The target is a HAD family hydrolase from Sphingomonadales. Its site combines an acidic patch with aromatic and aliphatic surfaces, and the binder is a nanobody.

Target sequence: MSKKPLLISDCDEVLLHMVVPFQQWLDSDKHIHFDLENGNNFANALRHKHDGTQVLPELIWPMLKEFFDNEMHRQGAIEGAVESINKLSEIADVVILTNLLDDRREARAEQLKAVGIDFPVYTNQGGKGELLNSIIADFAPAVTVFVDDLGHQHGSVAKHAPDVWRLQMVGEPIMAEHVETNVAAHARIDLWGDAMSWISDKFDNAAPAPAMDLPSQELDPANHA

Starting nanobody: QVQLQESGGGLVQSGGSLRLSCAASRNLGWFPWFGWYRQAPGNQRELVASITGEDGTKYVDSVKGRFTISRDIAENTVYLQMNSLNPEDTAVYYCKGRLRYKYFEFDYWGKGTQVTVSS

The two are predicted to dock like this:
Amino acid sequence: MSKKPLLISDCDEVLLHMVVPFQQWLDSDKHIHFDLENGNNFANALRHKHDGTQVLPELIWPMLKEFFDNEMHRQGAIEGAVESINKLSEIADVVILTNLLDDRREARAEQLKAVGIDFPVYTNQGGKGELLNSIIADFAPAVTVFVDDLGHQHGSVAKHAPDVWRLQMVGEPIMAEHVETNVAAHARIDLWGDAMSWISDKFDNAAPAPAMDLPSQELDPANHA
Amino acid sequence: QVQLQESGGGLVQSGGSLRLSCAASRNLGWFPWFGWYRQAPGNQRELVASITGEDGTKYVDSVKGRFTISRDIAENTVYLQMNSLNPEDTAVYYCKGRLRYKYFEFDYWGKGTQVTVSS
Repeated sequence: MSKKPLLISDCDEVLLHMVVPFQQWLDSDKHIHFDLENGNNFANALRHKHDGTQVLPELIWPMLKEFFDNEMHRQGAIEGAVESINKLSEIADVVILTNLLDDRREARAEQLKAVGIDFPVYTNQGGKGELLNSIIADFAPAVTVFVDDLGHQHGSVAKHAPDVWRLQMVGEPIMAEHVETNVAAHARIDLWGDAMSWISDKFDNAAPAPAMDLPSQELDPANHA
Repeated sequence: QVQLQESGGGLVQSGGSLRLSCAASRNLGWFPWFGWYRQAPGNQRELVASITGEDGTKYVDSVKGRFTISRDIAENTVYLQMNSLNPEDTAVYYCKGRLRYKYFEFDYWGKGTQVTVSS
């Protein structure tokens, strides 16, 4: 029995742009300036254009919900993503694992299909490591590669599925300069074109990821903030 | 700002029980993490228990087996069931919640609720 490799890919900032389309929508439809130069935490990065006053952080969440409810068509594909993931699908099973709310799963699938990415979509809230184990059990793969831009997701996967190869990819150039490589990732490669040989090598070799001696994972953000 | 509101504190005799509640003033979604902290007079605020969006829990050793953190996703409310209380549990208890999606992350604190355990 020939088992296929498995690729588990994040969506926002890996396959599709997110913060830039969100910025553009805030500017055009909400008259809000979103300052992307605030590094990698945007809780205080929004200001009303007419008087420069700060948008209260709690108002960001309804706007994010509105964006994903109504404006996902604004999210274009990241350079090289569509070509690369489809080429990898010729030799591997591919699934998408995203932190969107469960009621947005079908919309995410339609969005991805519209740009030429037609693979199963899973949603979860919080760390991806536990659900990833369930996905792996379903596919019974020869080897698995996990791709995500967020460092804490690599920590979660390292804790719960340590034999999964972990590739940190920050596909949005604006964010790539500010996001540090997480110690739980086996590699950091931000462009799909550059990542192809690394991913194909793991698939061809079909060996589990080596054990890493990482600090104990804690779920308290105060220790990692 | 998002407000977290604790309730359920009060005065209880040693060996008794209390249930603390923490609710957000708005149902915003994407609370991947909640924590209960406590602060006794003259001490630093310390984490007591935490819960994730996948219902993973952690406890400090001094409360394991006595305290249980839980949440009601539909009501966006987090609870701390405190059993077998002793005077060393006397403190102001604070709820902390994290809202997160991608690079949008902010920690919100409640104003605290007093728990007093008499001998």

Numbering is sequential along each chain, with no antibody scheme applied. At the start, the nanobody's CDR3 loop reaches target D10, D12 and D149 and the hydrophobic surface around target F42 and W61. The structures are computed, and every stated effect on binding comes from calculation rather than measurement. Each design edits the template, meaning the best nanobody so far.

Q: What does E54A do in CDR2?

A: It is predicted to be tolerated, and the template stays. Binder E54 only grazes target N124, Q125, G127 and E130, so an alanine with no lasting contact gives up little.

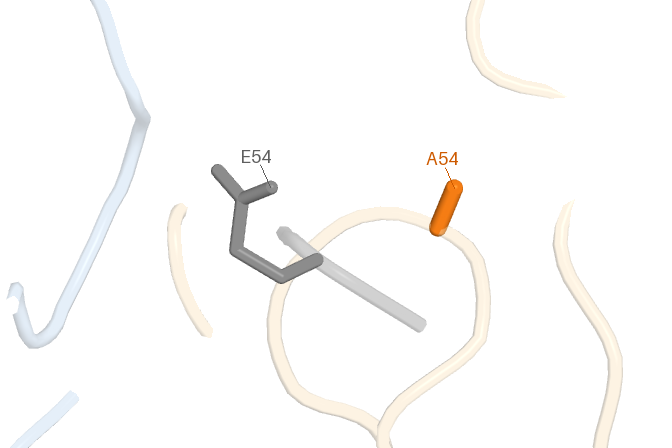
E54A, with the old binder overlaid on the new pose and no target residue near enough to draw; close-ups show old side chains in gray, new ones in orange and target residues in blue. These views use one predicted model apiece and draw its polar contacts as dashes; some don't hold up in repeat predictions, and the text doesn't count them.

Q: How does Y103S fare in CDR3?

A: Predicted binding is weaker. The tyrosine lies against target N40, F42, L150, M175 and V179 and hydrogen-bonds to D149. Serine keeps only the F42 contacts, including a backbone hydrogen bond, and seems too short to fill this pocket.

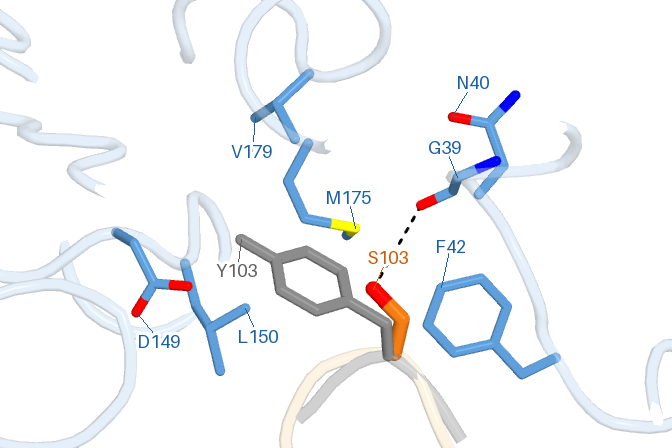
Y103S among target F42, D149, L150, M175 and V179.

Q: What about E54L+F104G+F106D?

A: The modelled interface deteriorates sharply, and the nanobody cannot be placed reliably. In the template, binder F104 nestles among target F22, F34, F42, I60, W61 and L64, while binder F106 touches target A43. Losing both rings is a plausible cause, though no edit is isolated.

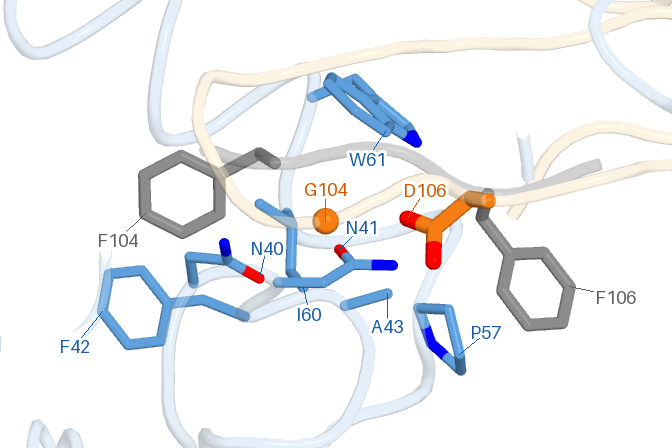
F104G and F106D, overlaid on the earlier pose, near target F42, A43, I60 and W61.

Q: What follows from G29R in CDR1?

A: It is expected to help, and this design becomes the template. Glycine has no stable partner, whereas arginine reaches target Q125. The pose shifts, adding hydrogen bonds from binder N27 to target Q125 and binder T52 to target D220 while shedding contacts with target P221 and N99. The gain may partly reflect this repositioning.

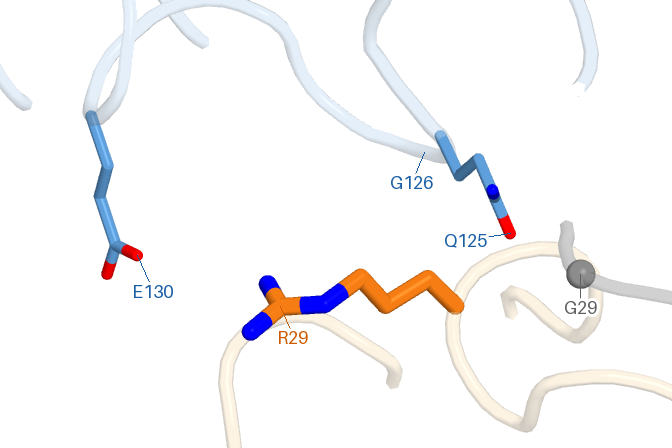
G29R, with the old binder overlaid on the new pose, beside target Q125, G126 and E130.

Q: What is the effect of Y103F?

A: Predicted affinity is lower. Phenylalanine preserves the ring contacts with target F42, L150, M175 and V179 but cannot hydrogen-bond to D149. This suggests that the tyrosine hydroxyl matters in its own right.

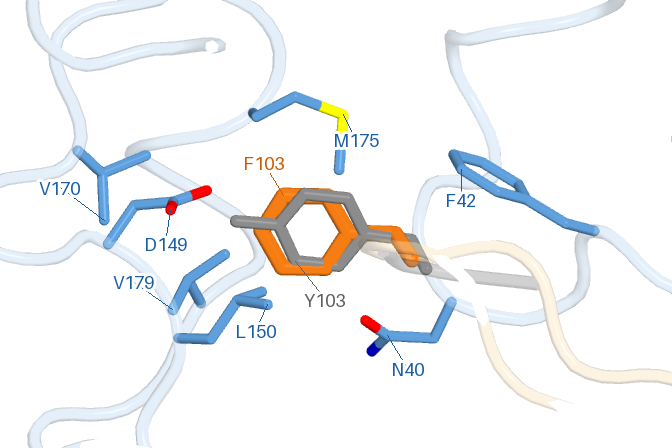
Y103F beside target F42, D149, L150 and M175.

Q: How does T52V+K102R+Y103N compare?

A: It is predicted to be severely damaging. Valine loses threonine's hydrogen bond to target D220. Arginine keeps lysine's salt bridge to target D149, but not the bridge to D10 or the bond to the D12 backbone. Asparagine holds target F42 but abandons the rest of the tyrosine pocket. Any of these losses may contribute.

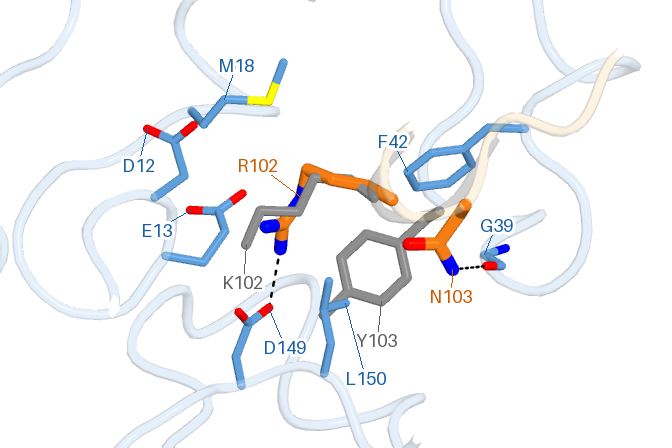
Y103N and K102R near target D12, E13, F42, D149 and L150.

Q: What happens with P32I+E54Q+F104I?

A: The combination is expected to hurt. Isoleucine at 104 only brushes target F42 and I60, probably underfilling the hydrophobic cluster that phenylalanine occupies. Glutamine at 54 also gives up a salt bridge to target K159, so the blame may be shared. Binder P32 has little contact to lose.

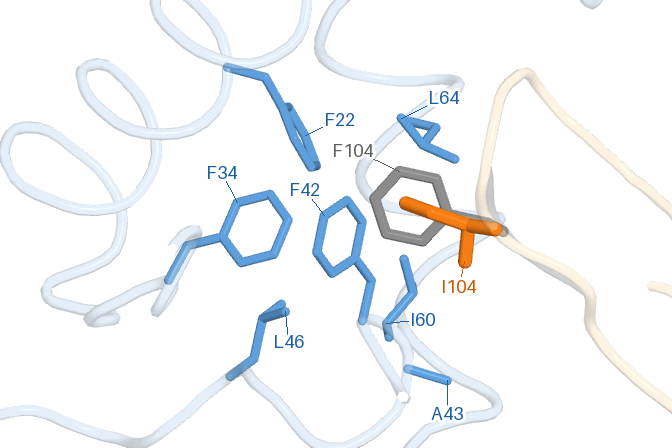
F104I among target F22, F34, F42, I60 and L64.

Q: What does Y101F do in CDR3?

A: Predicted binding is stronger, and the edit enters the template. The ring loses its hydrogen bond to target D12, stays against W61, L64 and F68, and adds target L101. Burying a hydroxyl means stripping away its water, and the bond here may not repay that cost.

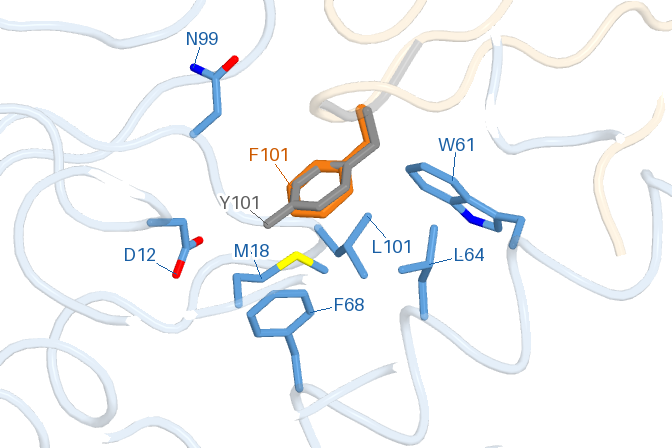
Y101F beside target D12, W61, L64, F68 and L101.

Q: And R26I+K58G+F106L?

A: The modelled interface improves, and all three edits join the template. In CDR1, isoleucine settles against target W61, which arginine only skims. In CDR2, glycine drops a contact with target N223. In CDR3, leucine retains target A43, I60 and W61 but loses L64. Better nonpolar cover of W61 could explain the gain, but the edits are not tested separately.

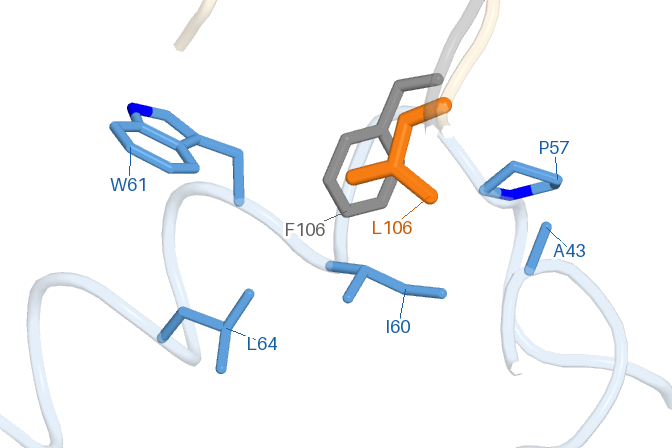
F106L near target A43, I60, W61 and L64.

Q: How does R100E+K102G+L106F fare?

A: Predicted affinity falls. Glutamate loses arginine's hydrogen bond to target H152, and glycine removes the salt bridges to target D10 and D149. Phenylalanine at 106 still finds hydrophobic partners, so the loss of positive charge near the acidic patch is the likelier cause.

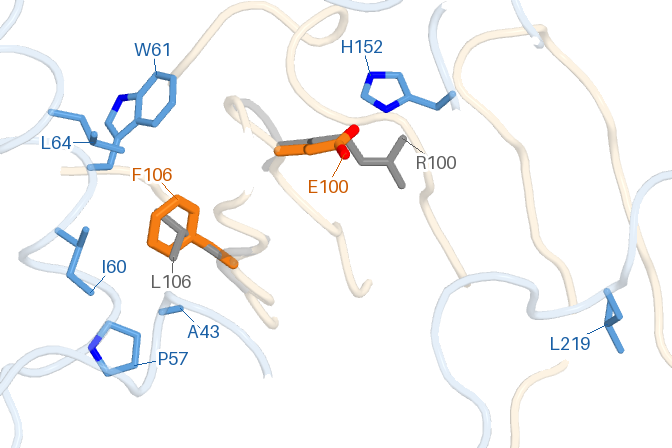
L106F and R100E with target A43, P57, I60, L64 and H152.

Q: What comes of Y103D?

A: Predicted binding is far weaker. Aspartate puts a negative charge beside target D149, where tyrosine donates a hydrogen bond, and keeps only the packing with M175. The pose shifts, and binder F104 loses target F22, I60 and L64. Repulsion and an emptied pocket probably act together.

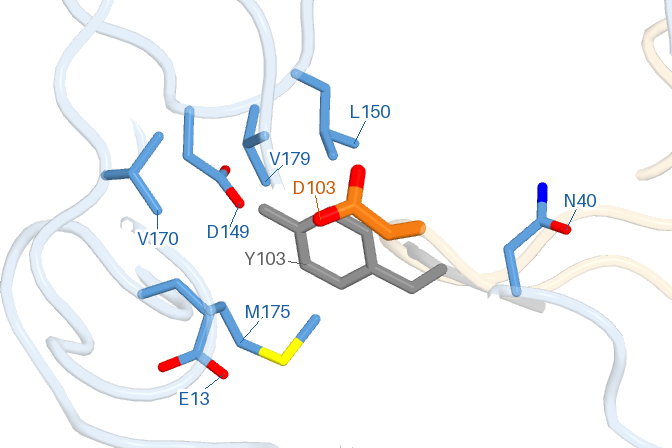
Y103D near target D149, L150, M175 and V179.

Q: What about R29Q+R98A+R100Q?

A: This set is predicted to be damaging. Glutamine at 29 still touches target Q125 but lacks the template's salt bridge to E130 and backbone hydrogen bond with G126. Glutamine at 100 loses the hydrogen bond to target H152. Position 98 has no lasting target contact either way, so contacts cannot reveal its share.

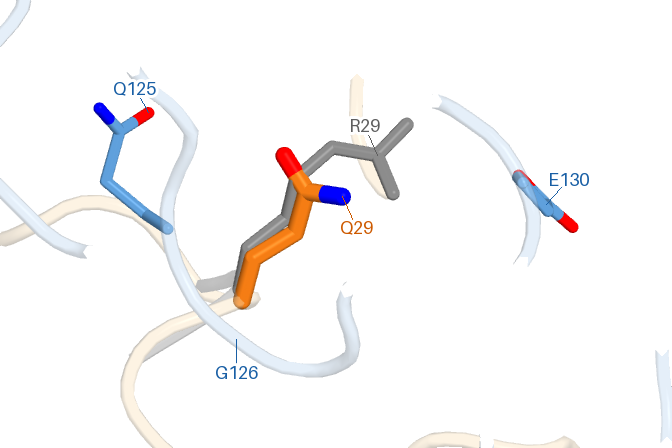
R29Q beside target Q125, G126 and E130.

Q: What does L106P change?

A: Predicted affinity is about the same, and the template keeps leucine. Proline retains target A43 and trades I60 and W61 for P57, while binder Y108 gains a hydrogen bond to the backbone of target E58. The exchanges appear to balance.

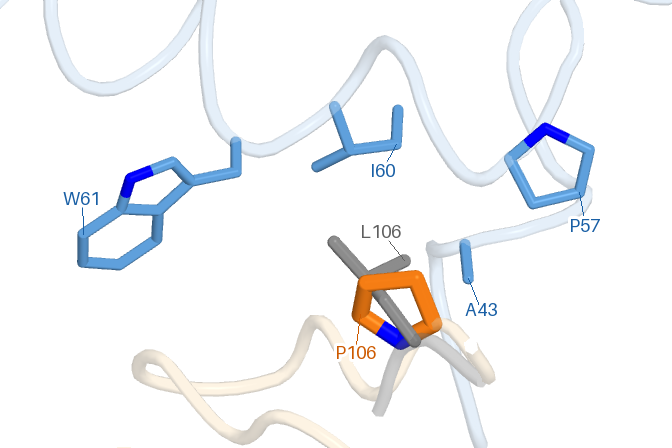
L106P near target A43, P57, I60 and W61.

Q: How does W30Y+E54D+F104I compare?

A: It is expected to hurt badly. Tyrosine at 30, in CDR1, loses tryptophan's contacts with target N99 and L100, though it bonds to the backbone of target D102. Aspartate keeps the salt bridge to target K159 but loses H160. Isoleucine retains only target L64. Both designs containing F104I fall behind, which casts suspicion on it without isolating it.

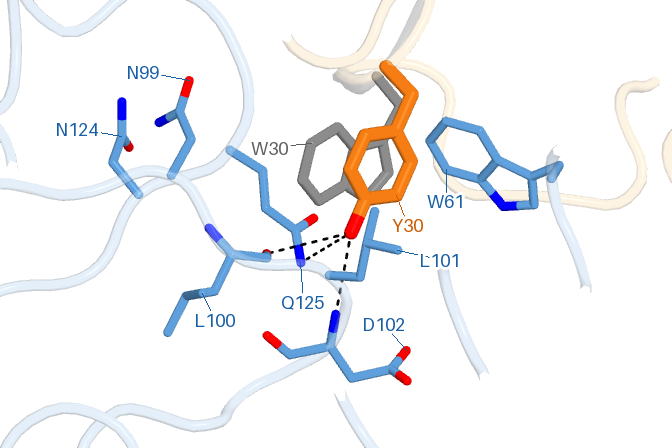
W30Y among target W61, N99, L100, L101, D102 and Q125.

Q: What is the effect of G58L?

A: It is predicted to be tolerated, and is not carried forward. Leucine reaches target P221 where glycine has no steady partner, and contacts form elsewhere with target E218 and N223. The contacts do not explain why no benefit follows.

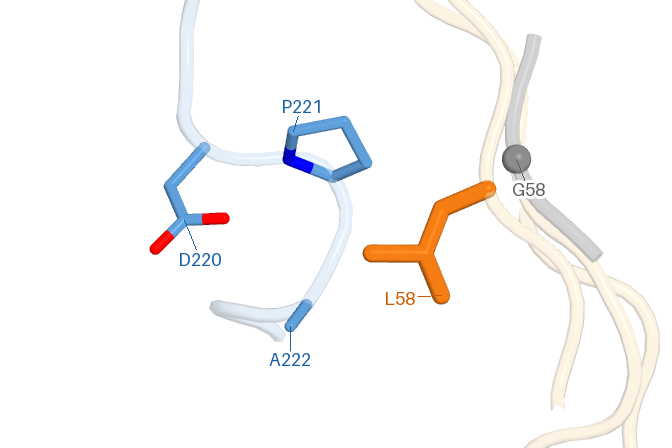
G58L beside target D220, P221 and A222.

Q: What happens with S50R+K102R+E105L?

A: Predicted binding is essentially unchanged, and the template stands. Position 50 makes no stable target contact. Arginine at 102 reproduces lysine's bonds to target D10, D12 and D149, suggesting that it can fit when binder Y103 is present. Leucine at 105 keeps the backbone hydrogen bond to target N41 and adds packing against N41 and L219.

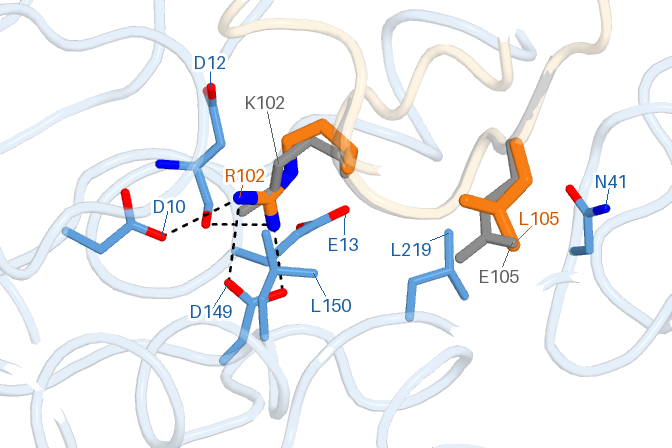
K102R and E105L with target D10, D12, N41, D149 and L219.

The best design overall carries R26I+G29R+K58G+Y101F+F106L, and its predicted binding is far stronger than the starting nanobody's.

Final sequence: QVQLQESGGGLVQSGGSLRLSCAASINLRWFPWFGWYRQAPGNQRELVASITGEDGTGYVDSVKGRFTISRDIAENTVYLQMNSLNPEDTAVYYCKGRLRFKYFELDYWGKGTQVTVSS

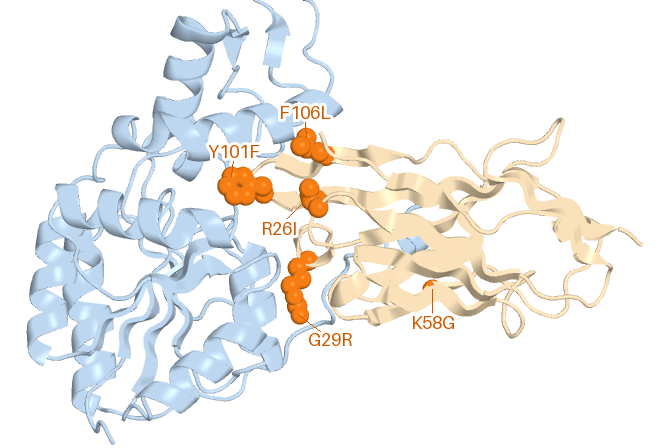
The whole final complex, with the target in pale blue, the binder in pale orange and side chains that differ from the start as orange spheres.

The predictions favor a binder whose CDR3 serves both the acidic patch and the hydrophobic surfaces around it. The clearest preferences are tyrosine at 103, filling its pocket while bonding to target D149; phenylalanine at 101, against target W61, L64 and F68; and, in CDR1, arginine at 29, reaching target Q125 and E130.

Combined edits suggest, less firmly, a positive side chain at binder 102 for target D10 and D149, phenylalanine at 104, arginine at 100, tryptophan at 30 and a nonpolar residue at 26. Binder positions 58, 105 and 106 allow some variety. The changes to avoid are a small or acidic residue at 103, loss of its hydroxyl, and probably shrinking 104 or stripping positive charge from the interface.